The binder, a nanobody, covers a surface of the Bacillus subtilis protein YolD (SPbeta prophage-derived, uncharacterized) where an acid-rich helical stretch meets hydrophobic side chains from nearby strands and loops.

Target sequence: MLRDRGTIKWTSMMLPEHLTQLKQDLIDVSKIEKPSLDDQQIEEMDILVSEALEFNKELQFKLFHNGFVENVTGRVHYINFEQQKLHVKDQNDNTVYINMNNIIGVTYND

Starting nanobody: QVQLVESGGGVVQPGRSLRLSCAASGFTLSPFLMGWYRQAPGKQRELVASIFGGRGYTYYADSVKGRFTISRDNSKNTMYLQMNSLKPEDTAVYYCAKGTLFRGLNSASVWGQGTQVTVSS

This is the structural model for those sequences.
């Protein structure tokens, strides 16, 4: 049941579910479509990851998730083929788990 | 032309060993995700083992762990599957495949013709 004066004052004048919808609408407007990668780009990423594993090089991963791009920097220390995840140690020695399907770019972090 | 050619199949008794070879031509196999599949009569093709990268990060299906070893020789551009302690259940046509880490082996672009392995007394 919507309360007029009390609810307005406490919630900044909005119901919780209405506020959630406004946040989601703002997020949806900011989203981009997932960039597509051709076969050559995918193979170049394999070559780069393979080299980085062999020479213990730091990589920057460009990730696409739910309409947004973010970067993760670190060294791959394990590949989980069953879960399709890379286990990456970042600069703080924290393990970051990266879903391979989310990766849209890989570069060396020289 | 990109090709994969398997060899090394045959008929062996249970408990024996075989080594399969997969020779690649038209590309260098070492930086890519490579794998062995098998298909027994009346069954779906299943992933047996895979290997990725220069250091040889590997995966094995539970049914073959501890018995099979995937490896490669980059100087010969050839991948191997060493199959020890063979069982009748290992009877199948074995295929090698080339994929990529980021698309996996399910979207493999190159397959070999297959080599028959039969394990029977």
């Amino acid at each position: 049941m919507l309360r007029d004066r009390g609810t307005i004052k406490w919630t900044s004048m909005m119901l919780p579910e209405h506020l959630t919808q406004l946040k989601q609408d703002l997020i949806d407007v900011s989203k981009i479509e997932k960039p597509s990668l051709d076969d050559q780009q995918i193979e170049e990423m394999d070559i780069l990851v393979s080299e980085a594993l062999e020479f213990n090089k730091e990589l920057q991963f460009k990730l696409f998730h739910n309409g947004f791009v973010e970067n993760v920097t670190g060294r791959v220390h394990y590949i989980n083929f069953e879960q399709q995840k890379l286990h990456v140690k970042d600069q703080n020695d924290n393990t970051v788990y990266i879903n391979m399907n989310n990766i849209i770019g890989v570069t060396y972090n020289d | 032309q990109v090709q994969l050619v398997e060899s090394g199949g045959g008929v062996v008794q249970p408990g024996r060993s075989l080594r399969l070879s997969c020779a690649a031509s038209g590309f260098t196999l070492s930086p890519f995700l490579m794998g062995w599949y098998r298909q027994a009569p009346g069954k779906q093709r299943e992933l047996v083992a895979s290997i990725f990268g220069g250091r040889g990060y590997t995966y094995y299906a539970d049914s073959v762990k501890g018995r099979f070893t995937i490896s490669r020789d980059n100087s010969k551009n050839t991948m191997y599957l060493q199959m020890n302690s063979l069982k009748p259940e290992d009877t199948a046509v074995y295929y090698c495949a080339k994929g990529t880490l980021f698309r996996g082996l399910n979207s493999a672009s190159v397959w070999g013709q297959g080599t028959q392995v039969t394990v029977s007394s």

Residues are numbered sequentially along each chain, without an antibody scheme. Every structure here is predicted, and every binding outcome is computed from those structures rather than measured.

At the start, CDR1 lies against the target's E43, D46 and I47. CDR2 covers V49, S50 and L53 and extends to I79, F81 and E82, while CDR3 meets the acidic D39, E43 and D46 and the hydrophobic M45, M100 and I103. Each trial mutates the parent, meaning the best binder so far, and the partners given for a binder residue always belong to the target.

## Trial 1: F52I

In CDR2, F52 spreads its ring across the target's V49, S50, L53, I79 and F81. In this model, F52I appears to leave the nanobody worse at binding. Isoleucine reaches only S50 and L53, which suggests that a shorter, branched side chain cannot span this largely hydrophobic patch. The parent stays.

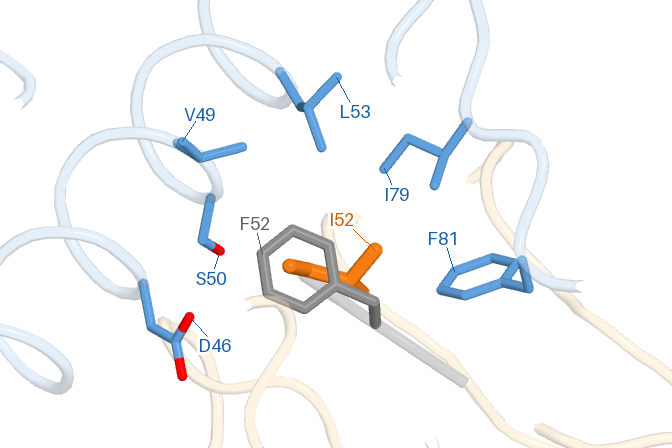
F52I, with the old side chain in gray, the new one in orange and target residues including V49, L53, I79 and F81 in blue. These views use one predicted model apiece and draw its polar contacts as dashes; the text goes by what most predictions agree on, which may be fewer bonds.

## Trial 2: G54R and T100S

The binder's G54 only grazes S50 and E54, while T100 rests against I42 and D46. Predicted affinity for the pair is improved, and both mutations carry forward. R54 lies along E54 and hydrogen-bonds to S50 through its own backbone, and S100 hydrogen-bonds to D46. Both plausibly suit the polar helix, but their contributions cannot be separated.

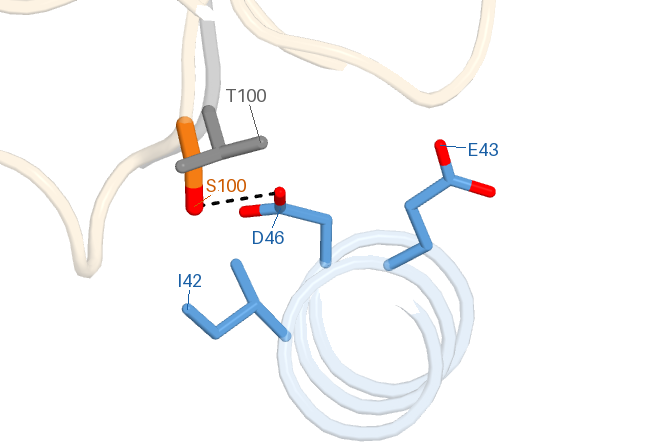
T100S beside the target's I42, E43 and D46.

## Trial 3: L101S

L101 in CDR3 touches the target's V49 and M100, and its backbone hydrogen-bonds to D46. Taken alone, L101S is predicted to bind far less tightly than the parent. Serine loses these contacts and meets only F81, probably because it is too small and polar for this hydrophobic site. Leucine is retained.

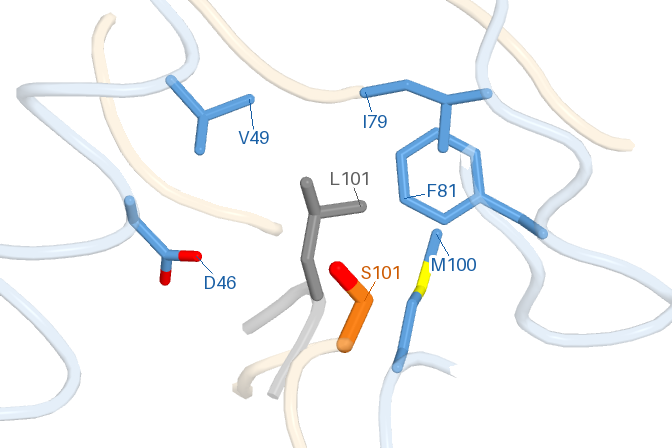
L101S among the target's D46, V49, I79, F81 and M100.

## Trial 4: R54I and F102R

R54 contacts S50 and E54, and F102 nestles among the target's M45, D46, V49, I103 and V106. In the model, the two mutations appear to weaken binding, and neither is kept. I54 preserves the arginine's contacts. R102 gains hydrogen bonds to N101 and the I103 backbone, but leaves M45 and V49 and approaches the positive K34. Placing a charge at a hydrophobic site is the likelier cost.

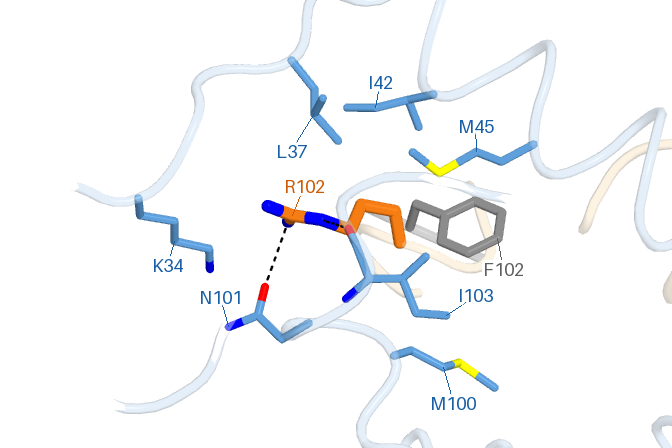
F102R with the target's K34, M45, N101 and I103.

## Trial 5: R54K and S100M

R54 again starts against S50 and E54, with S100 hydrogen-bonded to D46. Computed affinity is essentially unaltered, so the parent stands. K54 makes the same contacts as arginine, while the methionine lies across D39, I42 and E43. That broader contact may offset the lost serine hydrogen bond.

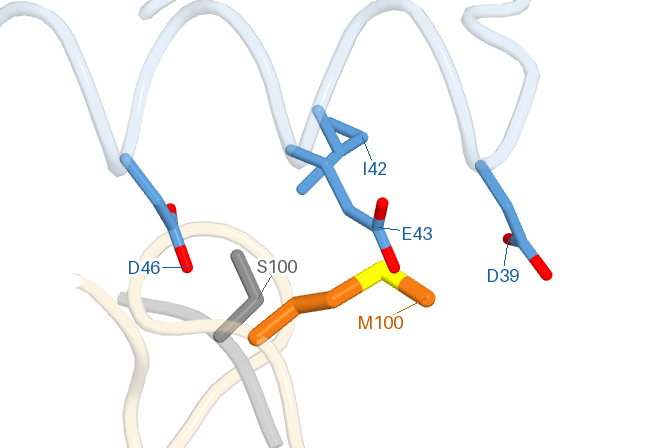
S100M near the target's D39, I42, E43 and D46.

## Trial 6: Y57L and K98H

Y57 covers the target's L53, I79 and F81, and K98 forms a salt bridge with E43. As modelled, this variant may well bind less tightly than the parent, and it is set aside. L57 only brushes L53 and I79, and H98 touches E43 without the bridge, as expected of a mostly neutral side chain. Either loss could be responsible.

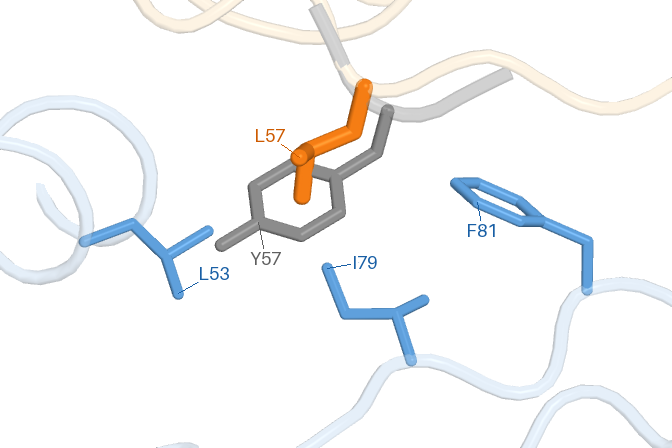
Y57L facing the target's L53, I79 and F81.

## Trial 7: L105P

L105 in CDR3 leans on the target's F81. In this model, L105P appears to make binding slightly better, and it joins the parent. Proline touches Q84 instead. That exchange hardly explains the gain, although proline's restricted backbone might help hold the loop in shape.

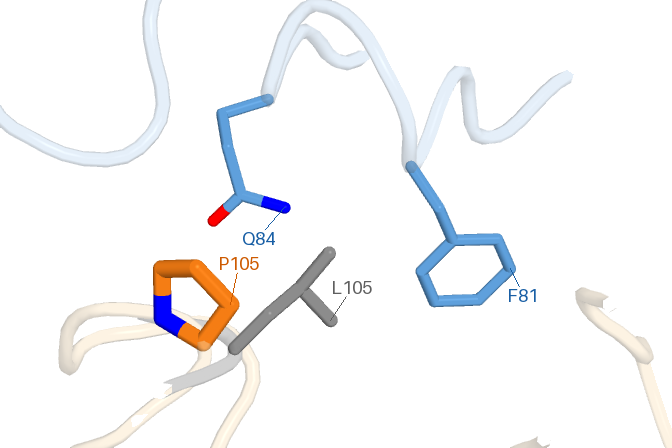
L105P beside the target's F81 and Q84.

## Trial 8: L29F and Y57V

L29 in CDR1 has no lasting contact with the target, whereas Y57 meets L53, I79 and F81. Predicted affinity is about the same, and the parent is unchanged. F29 also stays off the interface. V57 keeps only F81, but the binder's L101 now reaches I79 and Y59 hydrogen-bonds to E82, perhaps compensating for the missing ring.

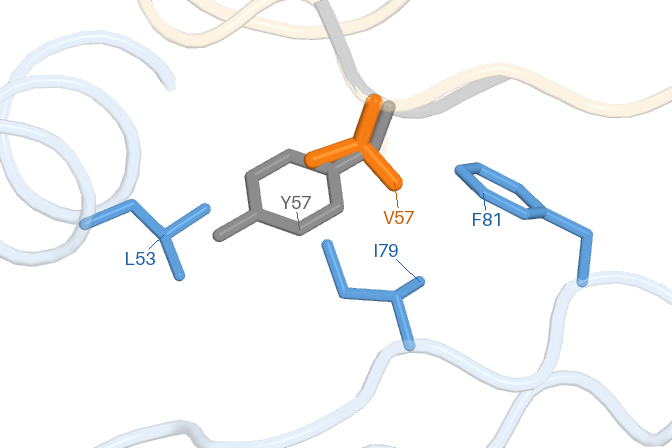
Y57V with the target's L53, I79 and F81.

## Trial 9: R55D and F102L

R55 lies against the target's E54, and F102 occupies the site lined by M45, D46, V49, I103 and V106. This variant is expected to bind far less tightly than the parent and is dropped. D55 brings negative charge next to E54, and the neighbouring R54 loses the salt bridge it has in this parent. L102 no longer reaches V49 or V106. Repulsion and poorer filling may both contribute.

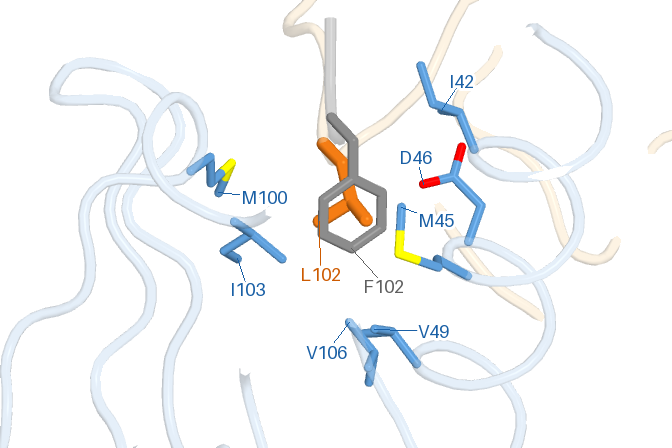
F102L among the target's M45, D46, V49, I103 and V106.

## Trial 10: R54G and S100T

These mutations restore starting residues where R54 forms a salt bridge with E54 and S100 hydrogen-bonds to D46. In the model, the reversion appears to leave binding far worse, so it is not adopted. G54 retains only the backbone bond to S50, and T100 touches I42, E43 and D46 without the hydrogen bond. This agrees with trial 2, still without showing which position matters more.

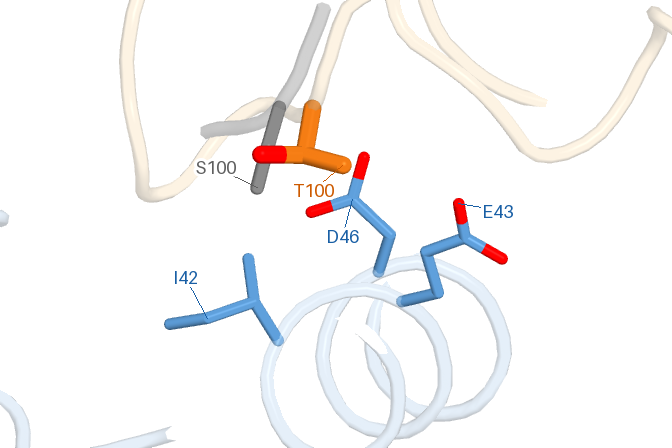
S100T against the target's I42, E43 and D46.

## Trial 11: Y57V and N106G

Y57 spans L53, I79 and F81, while N106 in CDR3 makes no consistent target contact. Computed affinity is slightly improved, and both mutations carry forward. V57 keeps F81, the binder's L101 picks up I79, and G106 remains clear of the target. Since Y57V brings no gain alongside L29F, glycine may be easing the loop's conformation, but neither mutation is tested alone.

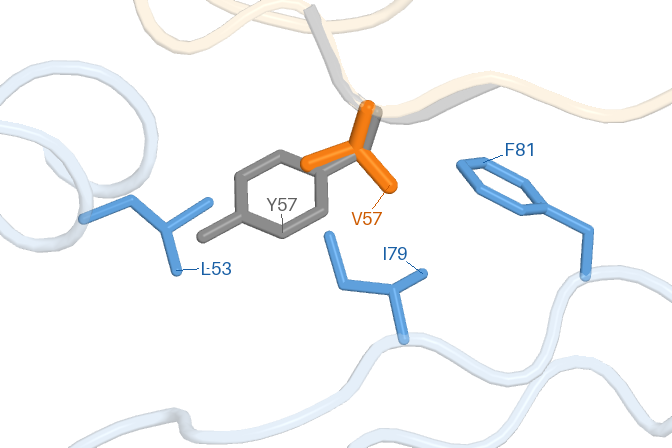
Y57V next to the target's L53, I79 and F81.

## Trial 12: F32W and F52Q

F32 rests on the target's E43, D46 and I47, and F52 now covers D46, V49, S50, L53 and I79. The variant is predicted to bind far less tightly than the parent and is discarded. W32 keeps E43 and I47, but Q52 holds only S50, to which it hydrogen-bonds. As with F52I, lost hydrophobic coverage is a likely cause, though tryptophan may add to it.

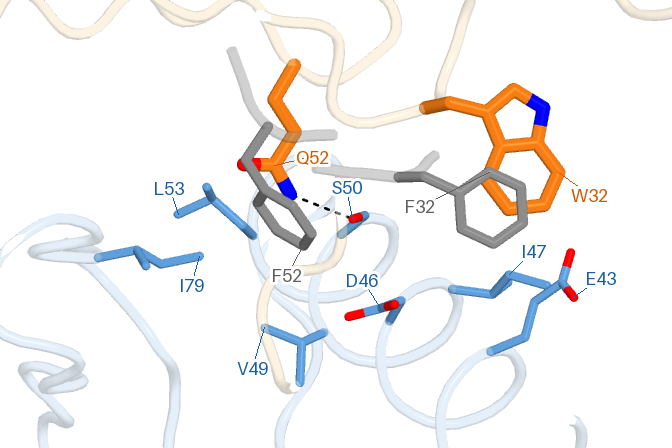
F52Q and F32W along the target's E43, I47, V49, S50, L53 and I79.

## Trial 13: G53Q

The binder's G53 makes only glancing contact with S50. In this model, G53Q appears to leave the nanobody far worse at binding, so glycine stays. Glutamine hydrogen-bonds to S50 and touches L53 and E54, yet the adjacent R54 loses its backbone bond to S50 and its close fit against E54. The added bulk probably displaces CDR2, so that new contacts cost existing ones.

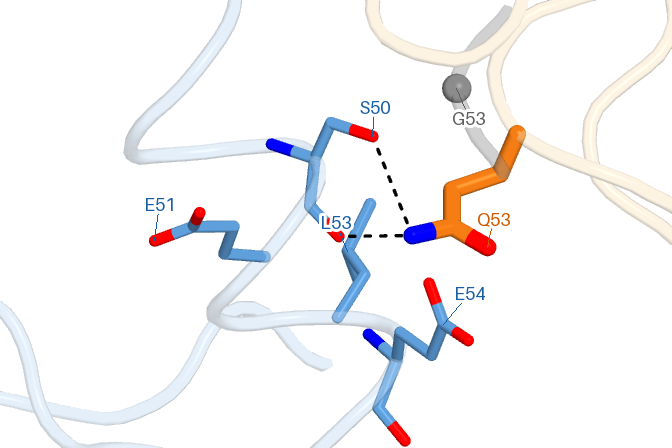
G53Q beside the target's S50, E51, L53 and E54.

## Trial 14: F32Y

F32 in CDR1 lies over the target's E43, D46 and I47. Predicted affinity for F32Y is effectively unaltered, and the parent remains. Tyrosine keeps E43 and I47 but loses D46. Its hydroxyl makes no hydrogen bond to the target, so it seems tolerated without adding anything.

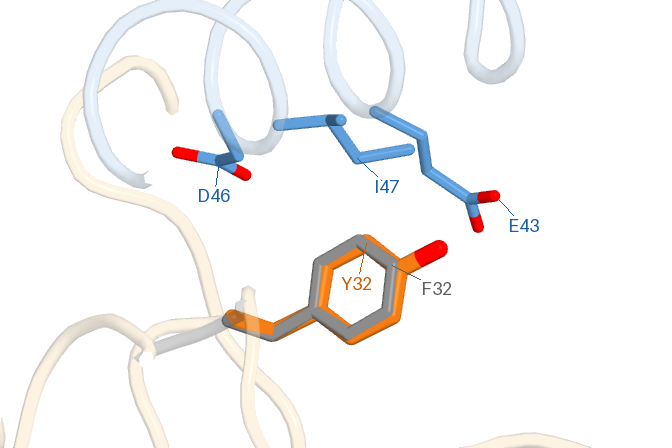
F32Y over the target's E43, D46 and I47.

## Trial 15: R54N and R103S

Both arginines form salt bridges, R54 with E54 and R103 with D39, and R103 also leans on I42. As computed, this variant may well bind less tightly than the parent, and it is not kept. N54 hydrogen-bonds to S50 and E54, while S103 scarcely reaches I42. Removing positive charge opposite an acidic helix plausibly explains the decline.

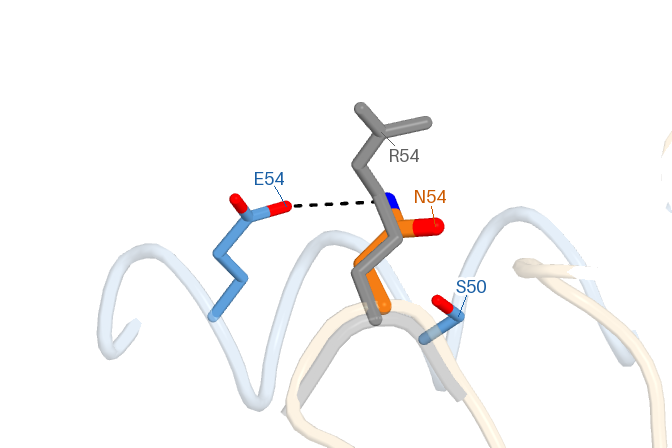
R54N with the target's S50 and E54.

## Trial 16: R55Y and S100K

In this parent, R55 touches L53 and S100 hydrogen-bonds to D46. The pair appears to make modelled binding far worse and is rejected. Y55 contacts L53 and E54. K100 gives up D46 and lies against D39 and I42 without a salt bridge, so its charge seems poorly placed. The contacts do not fully explain so large a drop.

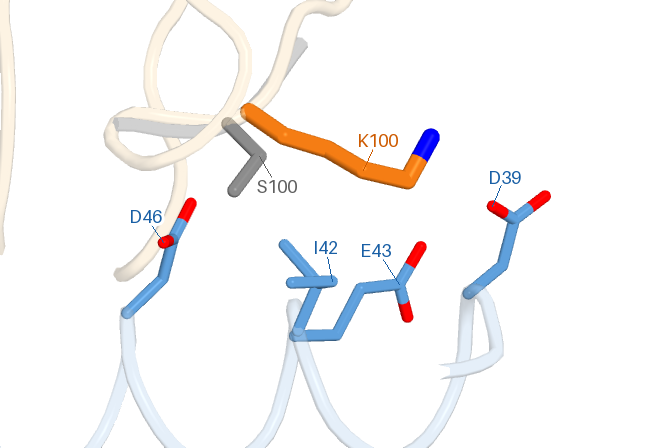
S100K near the target's D39, I42, E43 and D46.

## Trial 17: G53Q and S100F

G53 sits just within reach of S50, and S100 is bonded to D46. Predicted affinity is compromised, and the parent holds. Q53 again hydrogen-bonds to S50, while F100 spreads over D39, I42 and E43. The loss is smaller than with G53Q alone, suggesting that phenylalanine's broader contact recovers some ground.

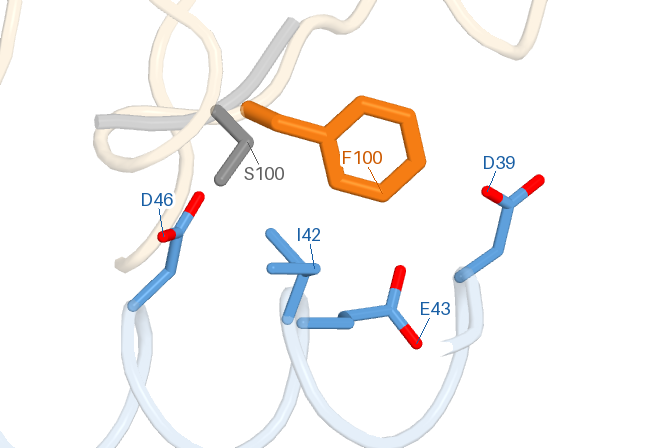
S100F across the target's D39, I42, E43 and D46.

## Trial 18: F32H and R54I

F32 contacts E43, D46 and I47, and R54 has its backbone bond to S50 and salt bridge with E54. As modelled, this variant may well bind as tightly as the parent, which is retained. H32 keeps E43 and I47, while I54 preserves the backbone bond and touches E51 and E54. The salt bridge therefore seems dispensable here.

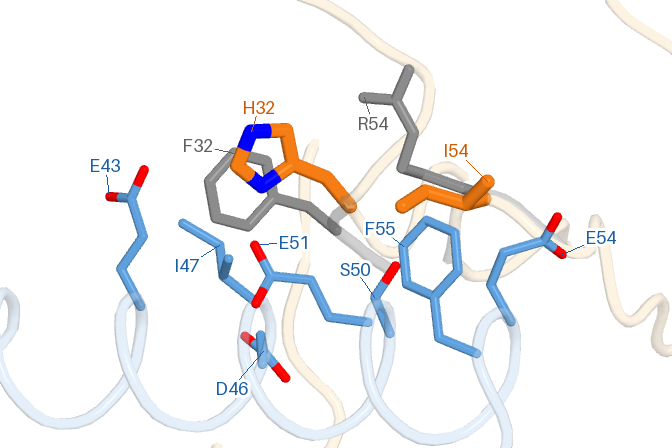
R54I and F32H with the target's E43, I47, S50, E51 and E54.

## The resulting design

The best design overall carries G54R, Y57V, T100S, L105P and N106G. It is predicted to bind far better than the starting nanobody, and its interface is modelled with confidence.

Final sequence: QVQLVESGGGVVQPGRSLRLSCAASGFTLSPFLMGWYRQAPGKQRELVASIFGRRGVTYYADSVKGRFTISRDNSKNTMYLQMNSLKPEDTAVYYCAKGSLFRGPGSASVWGQGTQVTVSS

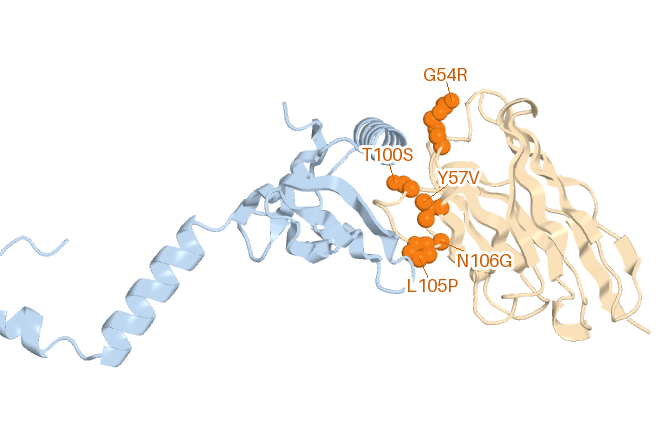
The final complex, with the target in pale blue, the binder in pale orange and the side chains that differ from the start as orange spheres.

Against YolD, the predictions favor a hydrophobic centre built from the binder's F52, L101 and F102, covering the target's M45, V49, L53, I79, M100 and I103. Single mutations support the aromatic ring at 52 and leucine at 101, whereas the case for phenylalanine at 102 rests on paired changes. Glycine is favored at binder position 53, where CDR2 passes close to the helix.

Around that centre, the favored designs pair the binder's K98 and R103 with the target's E43 and D39. R54 with S100 is preferred to glycine with threonine, although in some combinations binder position 54 accepts lysine or isoleucine and position 100 accepts methionine. Position 32 tolerates tyrosine or histidine, and small predicted gains come with P105 and with V57 plus G106.

The predictions argue against shrinking the central hydrophobic side chains or making them polar, crowding binder position 53, removing the CDR3 salt bridges, or placing an acidic residue beside the target's E54.